The target is a DUF5678 domain-containing protein from the TACK group, or possibly one domain of it.

Target sequence: MTLVVKKVDERKLREFKAEAIRRGLTLSQAIEEAMDLWLSSRLLLTEADANNEAYAREKERLLKEHRGMYAVFAHARLVGVYATLDEVIAALKGIRPKHAVVVKVGEDKGGELEWWGGSTFL

Starting minibinder: SLWLVEAPDTIFVNGADEPTPLFVSLNGRTYTVPLTPDQEDGEVRAIVREGNEPPRETTVRIRRID

This is the structural model for those sequences.
């Protein structure tokens, strides 16, 4: 199948073609890889963003009413609030979402592990 | 499959039906968690991205729950 695209940013296209050459890819192969990445990541990121926004909407109330409990967000809404992780797991098995966020209310702090190789990729 | 992913700062993801990297978003963070078709429970390497910061490696614990 032939694809024709107009009004593409000239500098961006030039850099994209150059990178394809450096990787030993045809332009078609590079475009296919970009489409695959765009399709898979956008769907999951869209669902994750929606669940994250649902958490943001409920966060203040959860902190007042349910500190120390687990709040589960899926399908862009609060699914439930549970006392134990076992209850969370049971709920997740029942709804089988493509993506969910589980927050222990009052305990979403920064990461503790940053380095274990000194390398950073992508 | 359905996977619980526990990151150092809390948090969790349902795995997709596909054996592709899992993205987790919490407070502006995303985690790329590569899974293999025969993945076992345990600690795995993940790439975490937050805002415009360079990606960094971390370890997350994963558990199959179905």

All structures here are modeled, so every effect on binding is a prediction rather than a measurement.

## Step 1: E57K+I65D+D66Q

E57K+I65D+D66Q brings a large predicted loss against the parent, here the starting design, and is dropped. The variant has no reliable pose. In the parent, binder I65 rests against target I89 and L92, D66 forms a salt bridge with target R96, and E57 only grazes target F121. Placing a charge on a hydrophobic patch and neutralizing a salt bridge could both be costly.

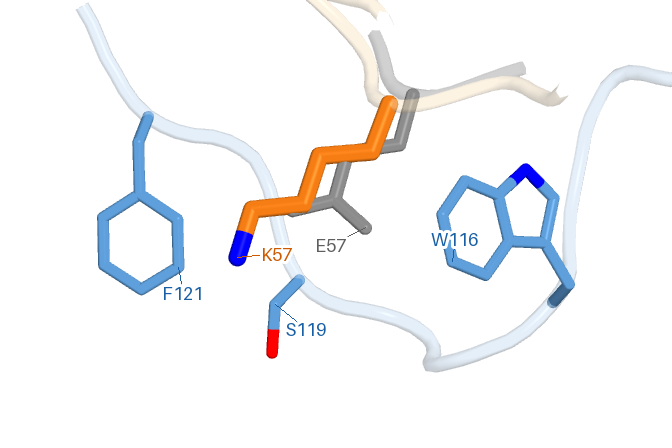
E57K, overlaid on the parent's pose near target W116, S119 and F121, with the old side chain gray, the new one orange and target residues blue. Here and below, any dashes link polar atoms that lie close in one sampled model; the text follows the consensus of the predictions, so the two can differ.

## Step 2: D9N+F12Q

D9N+F12Q ranks worse, so the parent stays. Binder N9 lies against target K109 as D9 does, but without the complementary charge. On strand 2, Q12 trades the ring's light contact with target A100 and V101 for a hydrogen bond to target H99. That bond apparently does not repay the lost charge, the lost ring or both.

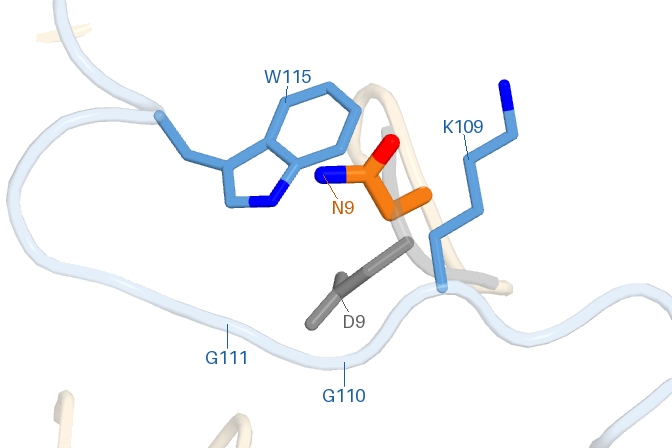
D9N beside target K109, G110, G111 and W115.

## Step 3: L2V+F23Y

L2V+F23Y is predicted to bind far worse and is discarded. The parent's L2 contacts target L92, while its F23 sits on helical target residues S41 and L44. Valine may be too short, or tyrosine's hydroxyl hard to accommodate, but the model cannot place this variant with confidence.

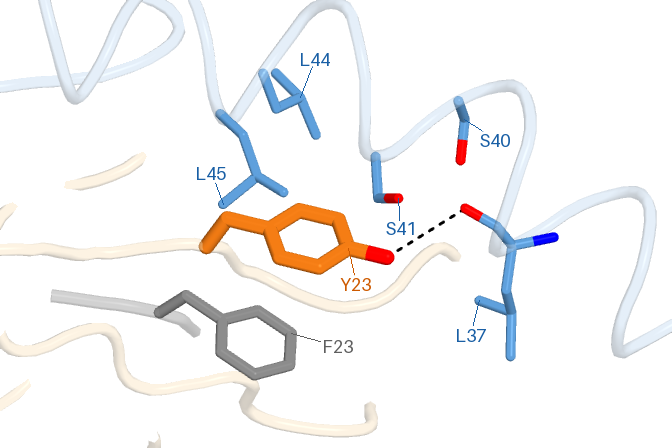
F23Y beside target L37, S41, L44 and L45.

## Step 4: G28H+R29Y+I65Y

G28H+R29Y+I65Y also ranks far worse and is set aside. No dependable pose emerges. In the parent, G28 has no lasting target contact and R29 just brushes target G111, whereas I65 sits on target I89 and L92. A bulky ring may fit poorly there, although replacing a loop glycine could also strain the binder.

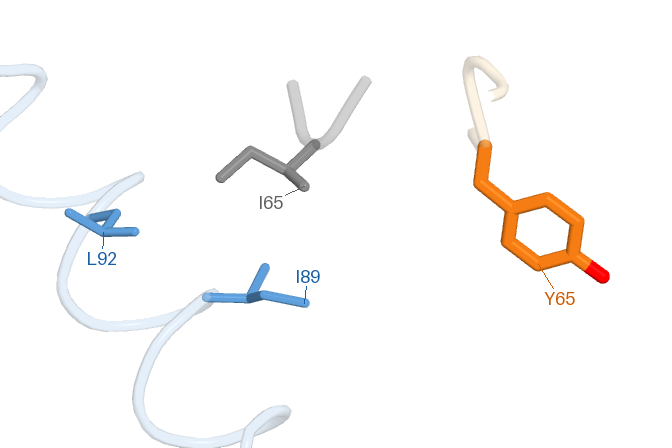
I65Y, overlaid on the parent's pose beside target I89 and L92.

## Step 5: T10A+G15R+D66N

T10A+G15R+D66N gives a predicted gain and becomes the parent. On strand 2, G15 only skims target P97 and K98. Its replacement, R15, lies against target K98, pairs with it backbone to backbone, and hydrogen-bonds to the backbone of target R96. Binder A10 stays in light contact around target V102, and N66 exchanges the salt bridge to target R96 for a backbone hydrogen bond.

As the pose shifts, binder F12 settles on target V101 and L26 on target N52. Firmer strand pairing is a plausible explanation, though no substitution is tested alone.

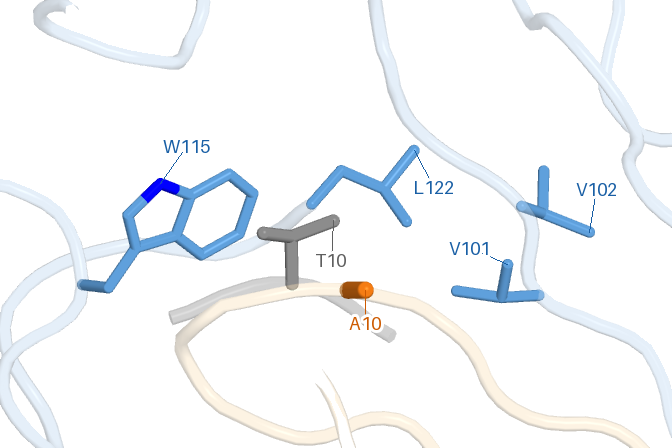
T10A, with the old binder overlaid on the new pose near target V101, V102 and L122.

## Step 6: P8I+A10F+L26W

With P8I+A10F+L26W the predicted loss is large, and the parent is retained. The variant lacks a credible pose. In the parent, P8 grazes target W116 and L122, A10 is close to target V101 and V102, and L26 meets target N52. Large rings may crowd this region, and removing proline may loosen the binder's loop.

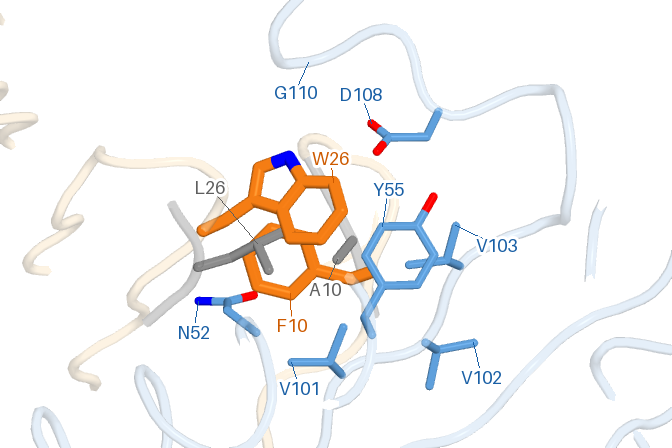
L26W and A10F near target N52, Y55, V101 and V103.

## Step 7: R63F+N66D

R63F+N66D ranks better and is carried forward. On strand 6, R63 lightly touches target L85 and I89, and F63 lightly touches target I89 and T120. Phenylalanine may suit these largely nonpolar surroundings better than a charge does. The restored D66 keeps the backbone hydrogen bond to target R96.

The pose moves again, giving binder S25 a hydrogen bond to target N52 and taking L4 off target I89. The benefit may therefore lie partly away from the substituted sites.

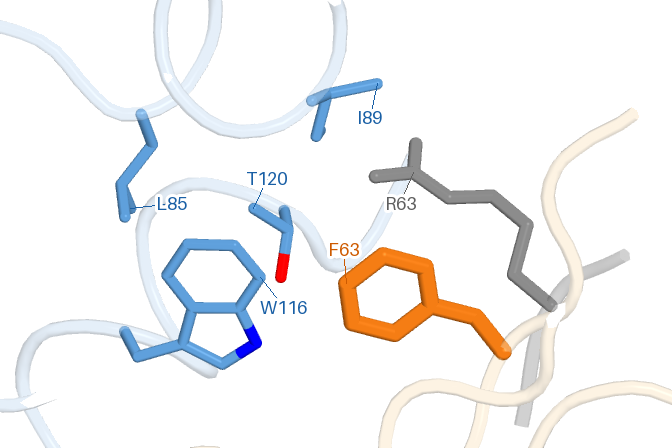
R63F beside target L85, I89 and T120.

## Step 8: A10Y+I65V

A10Y+I65V is predicted to bind far worse and is not kept. Its placement is uncertain. The parent's A10 sits close to target V101, V102 and V103, and its I65 now contacts target I89 and K93. Tyrosine may crowd the first site, while valine offers less surface to the second.

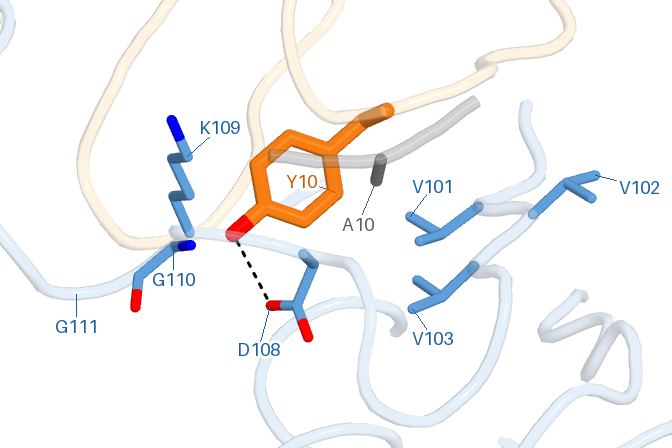
A10Y near target V101, V102, V103 and D108.

## Step 9: L2M+E6D+L26N

A large predicted loss rules out L2M+E6D+L26N. Binder M2 keeps leucine's contacts with target L92 and R96 and adds K93. D6 meets target G110 and L113, where E6 only grazes target W116. However, N26 gives up leucine's contact with target Y55 and merely brushes target N52.

Elsewhere, binder I11 gains target V102 and D66 a backbone hydrogen bond to target K93, but V13 leaves target A100 and S25 loses its bond to target N52. The new contacts seem not to make up for the old.

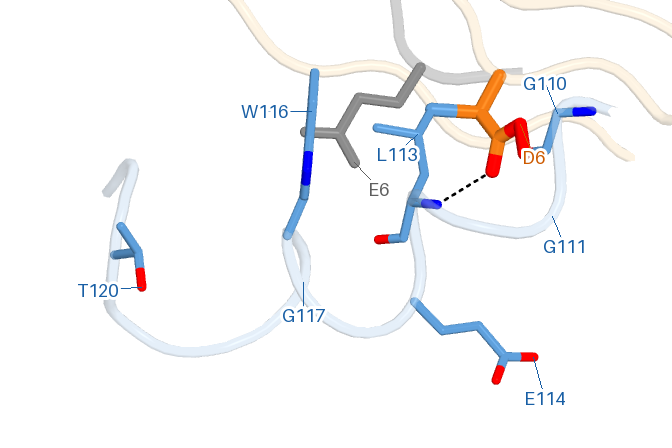
E6D near target G110, L113 and W116.

## Step 10: E18N+L26I+I65M

E18N+L26I+I65M ranks far worse, leaving the parent in place. Binder N18 loses the contact that E18 makes with target K98, and I26 leaves target Y55, only skimming N52 and V101. M65 retains target I89, adds L92, and meets K93 through a backbone hydrogen bond.

Binder D66 swaps its backbone bond with target R96 for a salt bridge, and I11 gains target V102 as V13 loses A100. The result at position 26 suggests that shape matters as well as hydrophobicity.

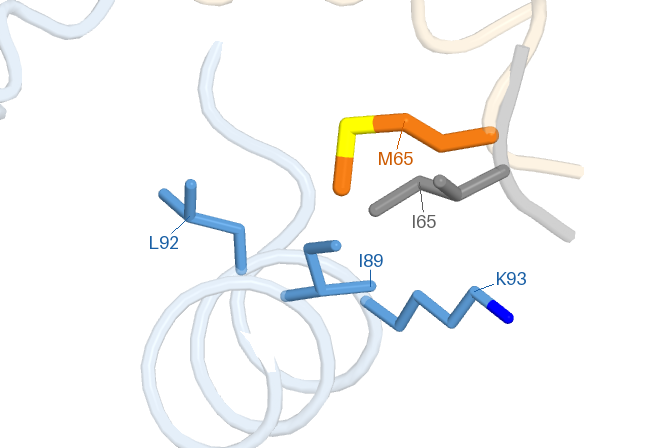
I65M beside target I89, L92 and K93.

## Step 11: E6L+I11W

E6L+I11W produces a large predicted loss and is dropped. Binder L6 contacts target L113 in place of glutamate's slight touch on W116. W11 keeps the backbone pairing with target V102 and spreads over target Y70, L85, V102 and L113. Meanwhile, binder P21 and F23 both lose target L37, so filling one site may come at the expense of another.

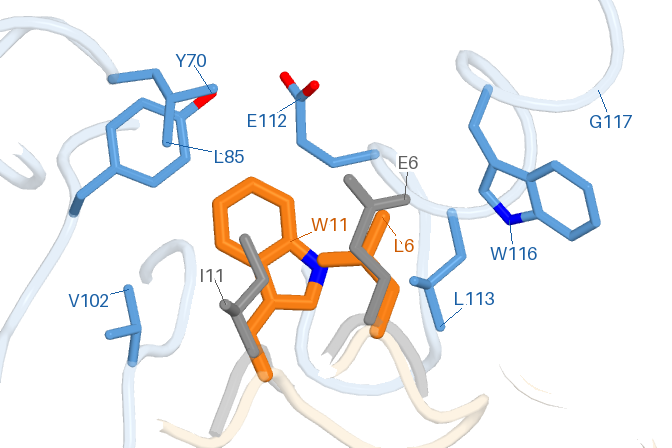
I11W and E6L among target Y70, L85, V102 and L113.

## Step 12: L2I+P8N+I65V

L2I+P8N+I65V ranks far worse and goes no further. There is no trustworthy pose to inspect. The parent's L2 contacts target L92 and R96, I65 contacts target I89 and K93, and P8 grazes target E112 and L113. Even conservative substitutions may disturb the fit to the target helix, though the loop change could equally be responsible.

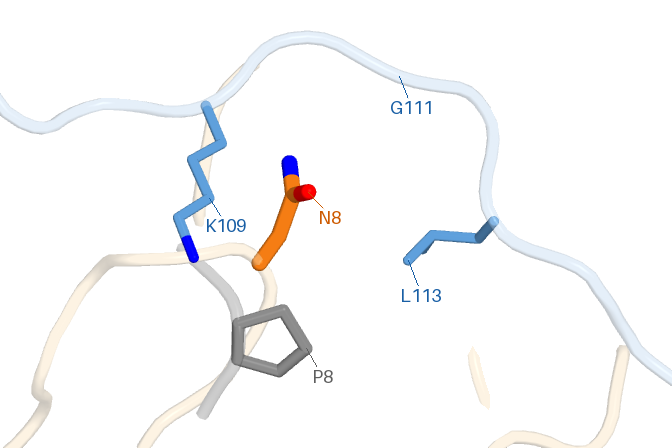
P8N near target K109, G111 and L113.

## Step 13: A10L+E18T

The parent survives A10L+E18T, which is predicted to bind far worse. Binder L10 presses on target V103 and D108, going beyond alanine's light contacts, while T18 loses target K98. The pose shifts: binder I11 gains target V102, but F12 leaves target V101 and S25 loses its bond to target N52. Extra bulk at position 10 may displace the binder, and losing the acid near a lysine may add to the cost.

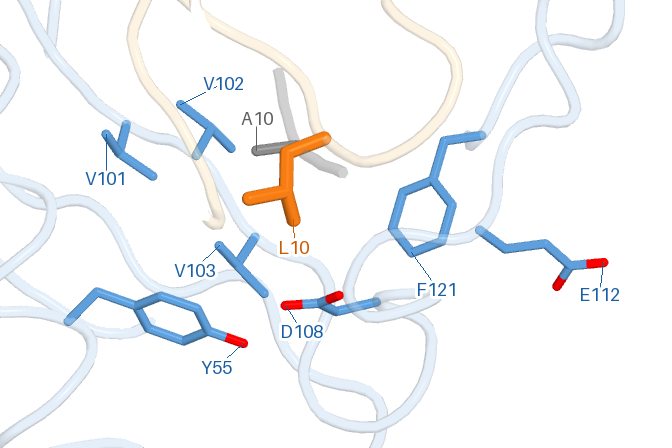
A10L near target V101, V102, V103 and D108.

## Step 14: L2F+F12Y+N14D

L2F+F12Y+N14D is a large predicted loss and is discarded. Binder F2 keeps target L92 and trades R96 for K93. Y12 stays on target V101, and D14, like N14, only brushes target K98 and H99. Binder L4 regains target I89, while S25 again loses its bond to target N52. These modest changes do not explain so large a drop.

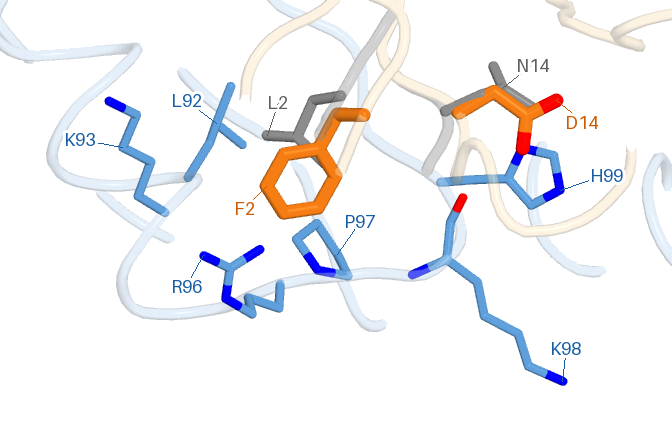
L2F and N14D near target L92, K93, R96, K98 and H99.

## Step 15: D9E+E18G+V24R

D9E+E18G+V24R ranks far worse and is not adopted. The longer binder E9 turns a glancing contact with target K109 into a salt bridge, and R24 reaches target W115, where valine has no steady partner. G18 loses target K98. The binder also takes a different pose, so the attractive new contacts belong to an arrangement that is less favored overall.

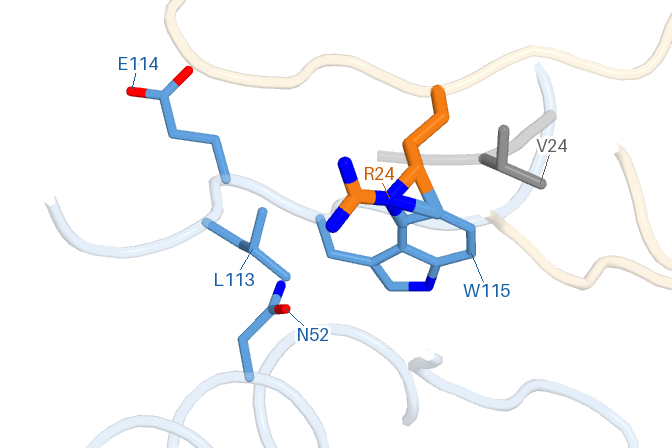
V24R near target N52, L113, E114 and W115.

## Step 16: P8E+T36D

P8E+T36D is predicted to bind better and becomes the parent. Binder E8 grazes target F121 and L122 instead of E112 and L113, and position 36 has no stable target contact before or after. These contacts do not explain the gain, which may come from the accompanying shift in pose. Binder D9 now hydrogen-bonds to the backbone of target K109 and I11 rests on target V102, although R29 comes close to the like charge of target K109.

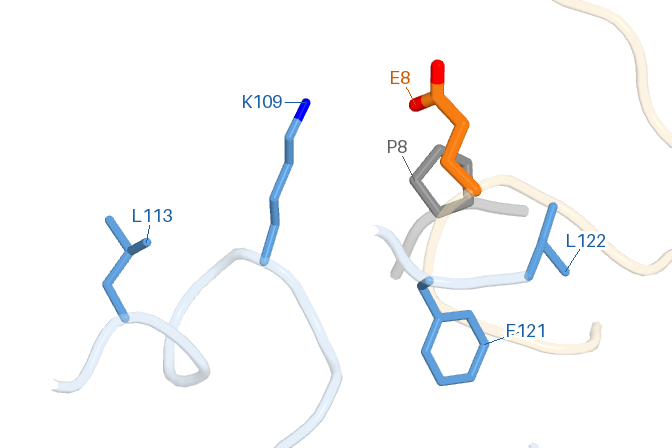
P8E near target K109, L113, F121 and L122.

## Step 17: V24S+N27Y

V24S+N27Y ranks worse, and the parent stands. Binder S24, like valine, just touches target H99. Y27 preserves the hydrogen bond to target D108 and adds contacts with target Y55 and G110, while R15 gains a bond to the backbone of target R96.

However, binder L26 loses target Y55, L4 loses target L92, and D9 loses its bond to target K109. The new ring may take over Y55 rather than add to the existing packing.

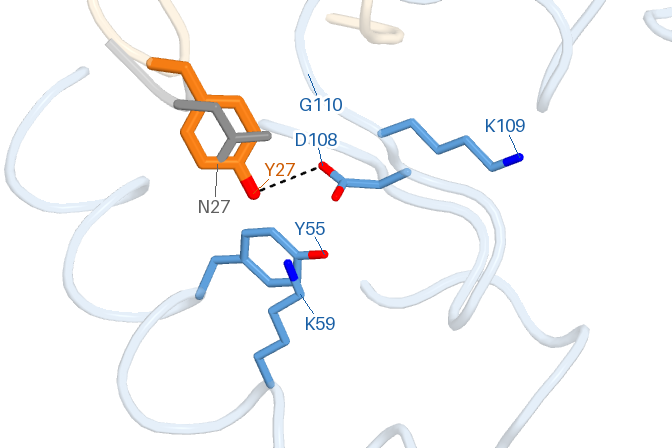
N27Y beside target Y55, D108 and G110.

## Step 18: F12N+N27Y

For F12N+N27Y the predicted loss is large, so neither substitution is kept. Binder Y27 again holds target D108 and contacts Y55, while N12 exchanges packing on target V101 for a hydrogen bond to H99. In the shifted pose, binder I65 gains target L92 but L4 loses it, and L26 leaves both target Y55 and V101. The steeper drop than in step 17 points tentatively to the loss of F12.

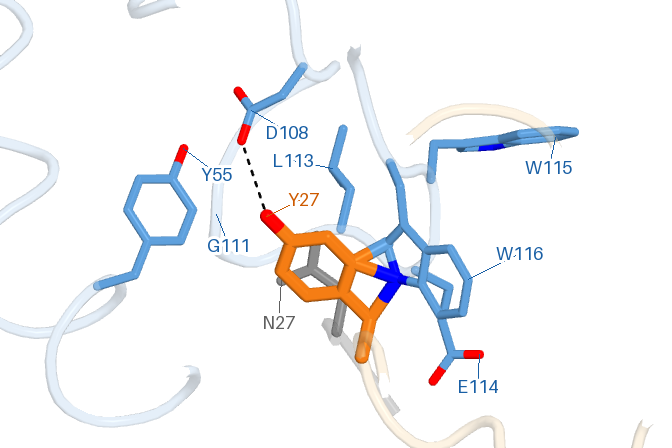
N27Y near target Y55, D108 and L113.

## Step 19: F12N+F63R

F12N+F63R is predicted to bind far worse and is dropped. Binder N12 again trades target V101 for H99, and R63 only skims target L85 and I89, whereas the parent's F63 sits firmly on I89. The pose shifts, separating binder L4 from target L92 and L26 from target V101. Moving binder R56 away from the like-charged target K109 apparently cannot offset this lost hydrophobic packing.

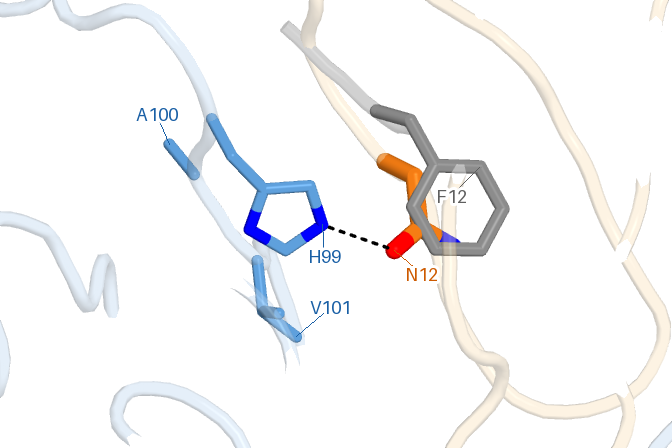
F12N beside target H99, A100 and V101.

## What the predictions favor

The best design is that of step 16, which differs from the start by P8E+T10A+G15R+T36D+R63F. It ranks far better than the starting design, and its interface is modeled with confidence.

Final minibinder: SLWLVEAEDAIFVNRADEPTPLFVSLNGRTYTVPLDPDQEDGEVRAIVREGNEPPRETTVRIFRID

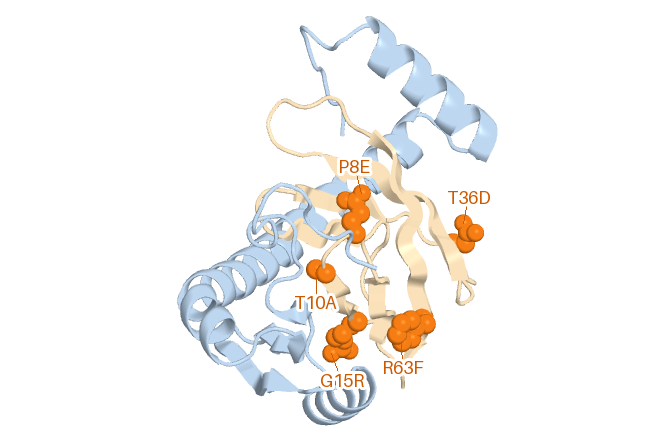
The final complex, with the target pale blue, the binder pale orange and side chains that differ from the start as orange spheres.

The predictions favor a binder strand paired along the target's own, with I11, V13 and R15 bonding backbone to backbone with target V102, A100 and K98. Nonpolar side chains flank that pairing: binder I11 on target L85 and V102, V13 on target L92 and A100, F12 on target V101, and L26 on target Y55 and V101. The target helix bearing I89 and L92 is best covered by hydrophobic residues, here L2, L4, F63 and I65, while binder F23 and E18 meet target S41 and L44.

Polar groups complete the interface. Binder S25 bonds to target N52, N27 to target D108, D9 to the backbone of target K109, and D66 to target R96 through a backbone hydrogen bond. Binder R29 and R56 remain near target K109, a possible source of repulsion.

The predictions argue against bulk at binder positions 10 and 11, polar replacements for F12, tyrosine at 27, and replacing L2, E18, L26 or I65. Because substitutions always come in groups, each warning is an inference. Overall, this target appears to reward preserved strand pairing and hydrophobic fit more than a new contact that unseats its neighbors.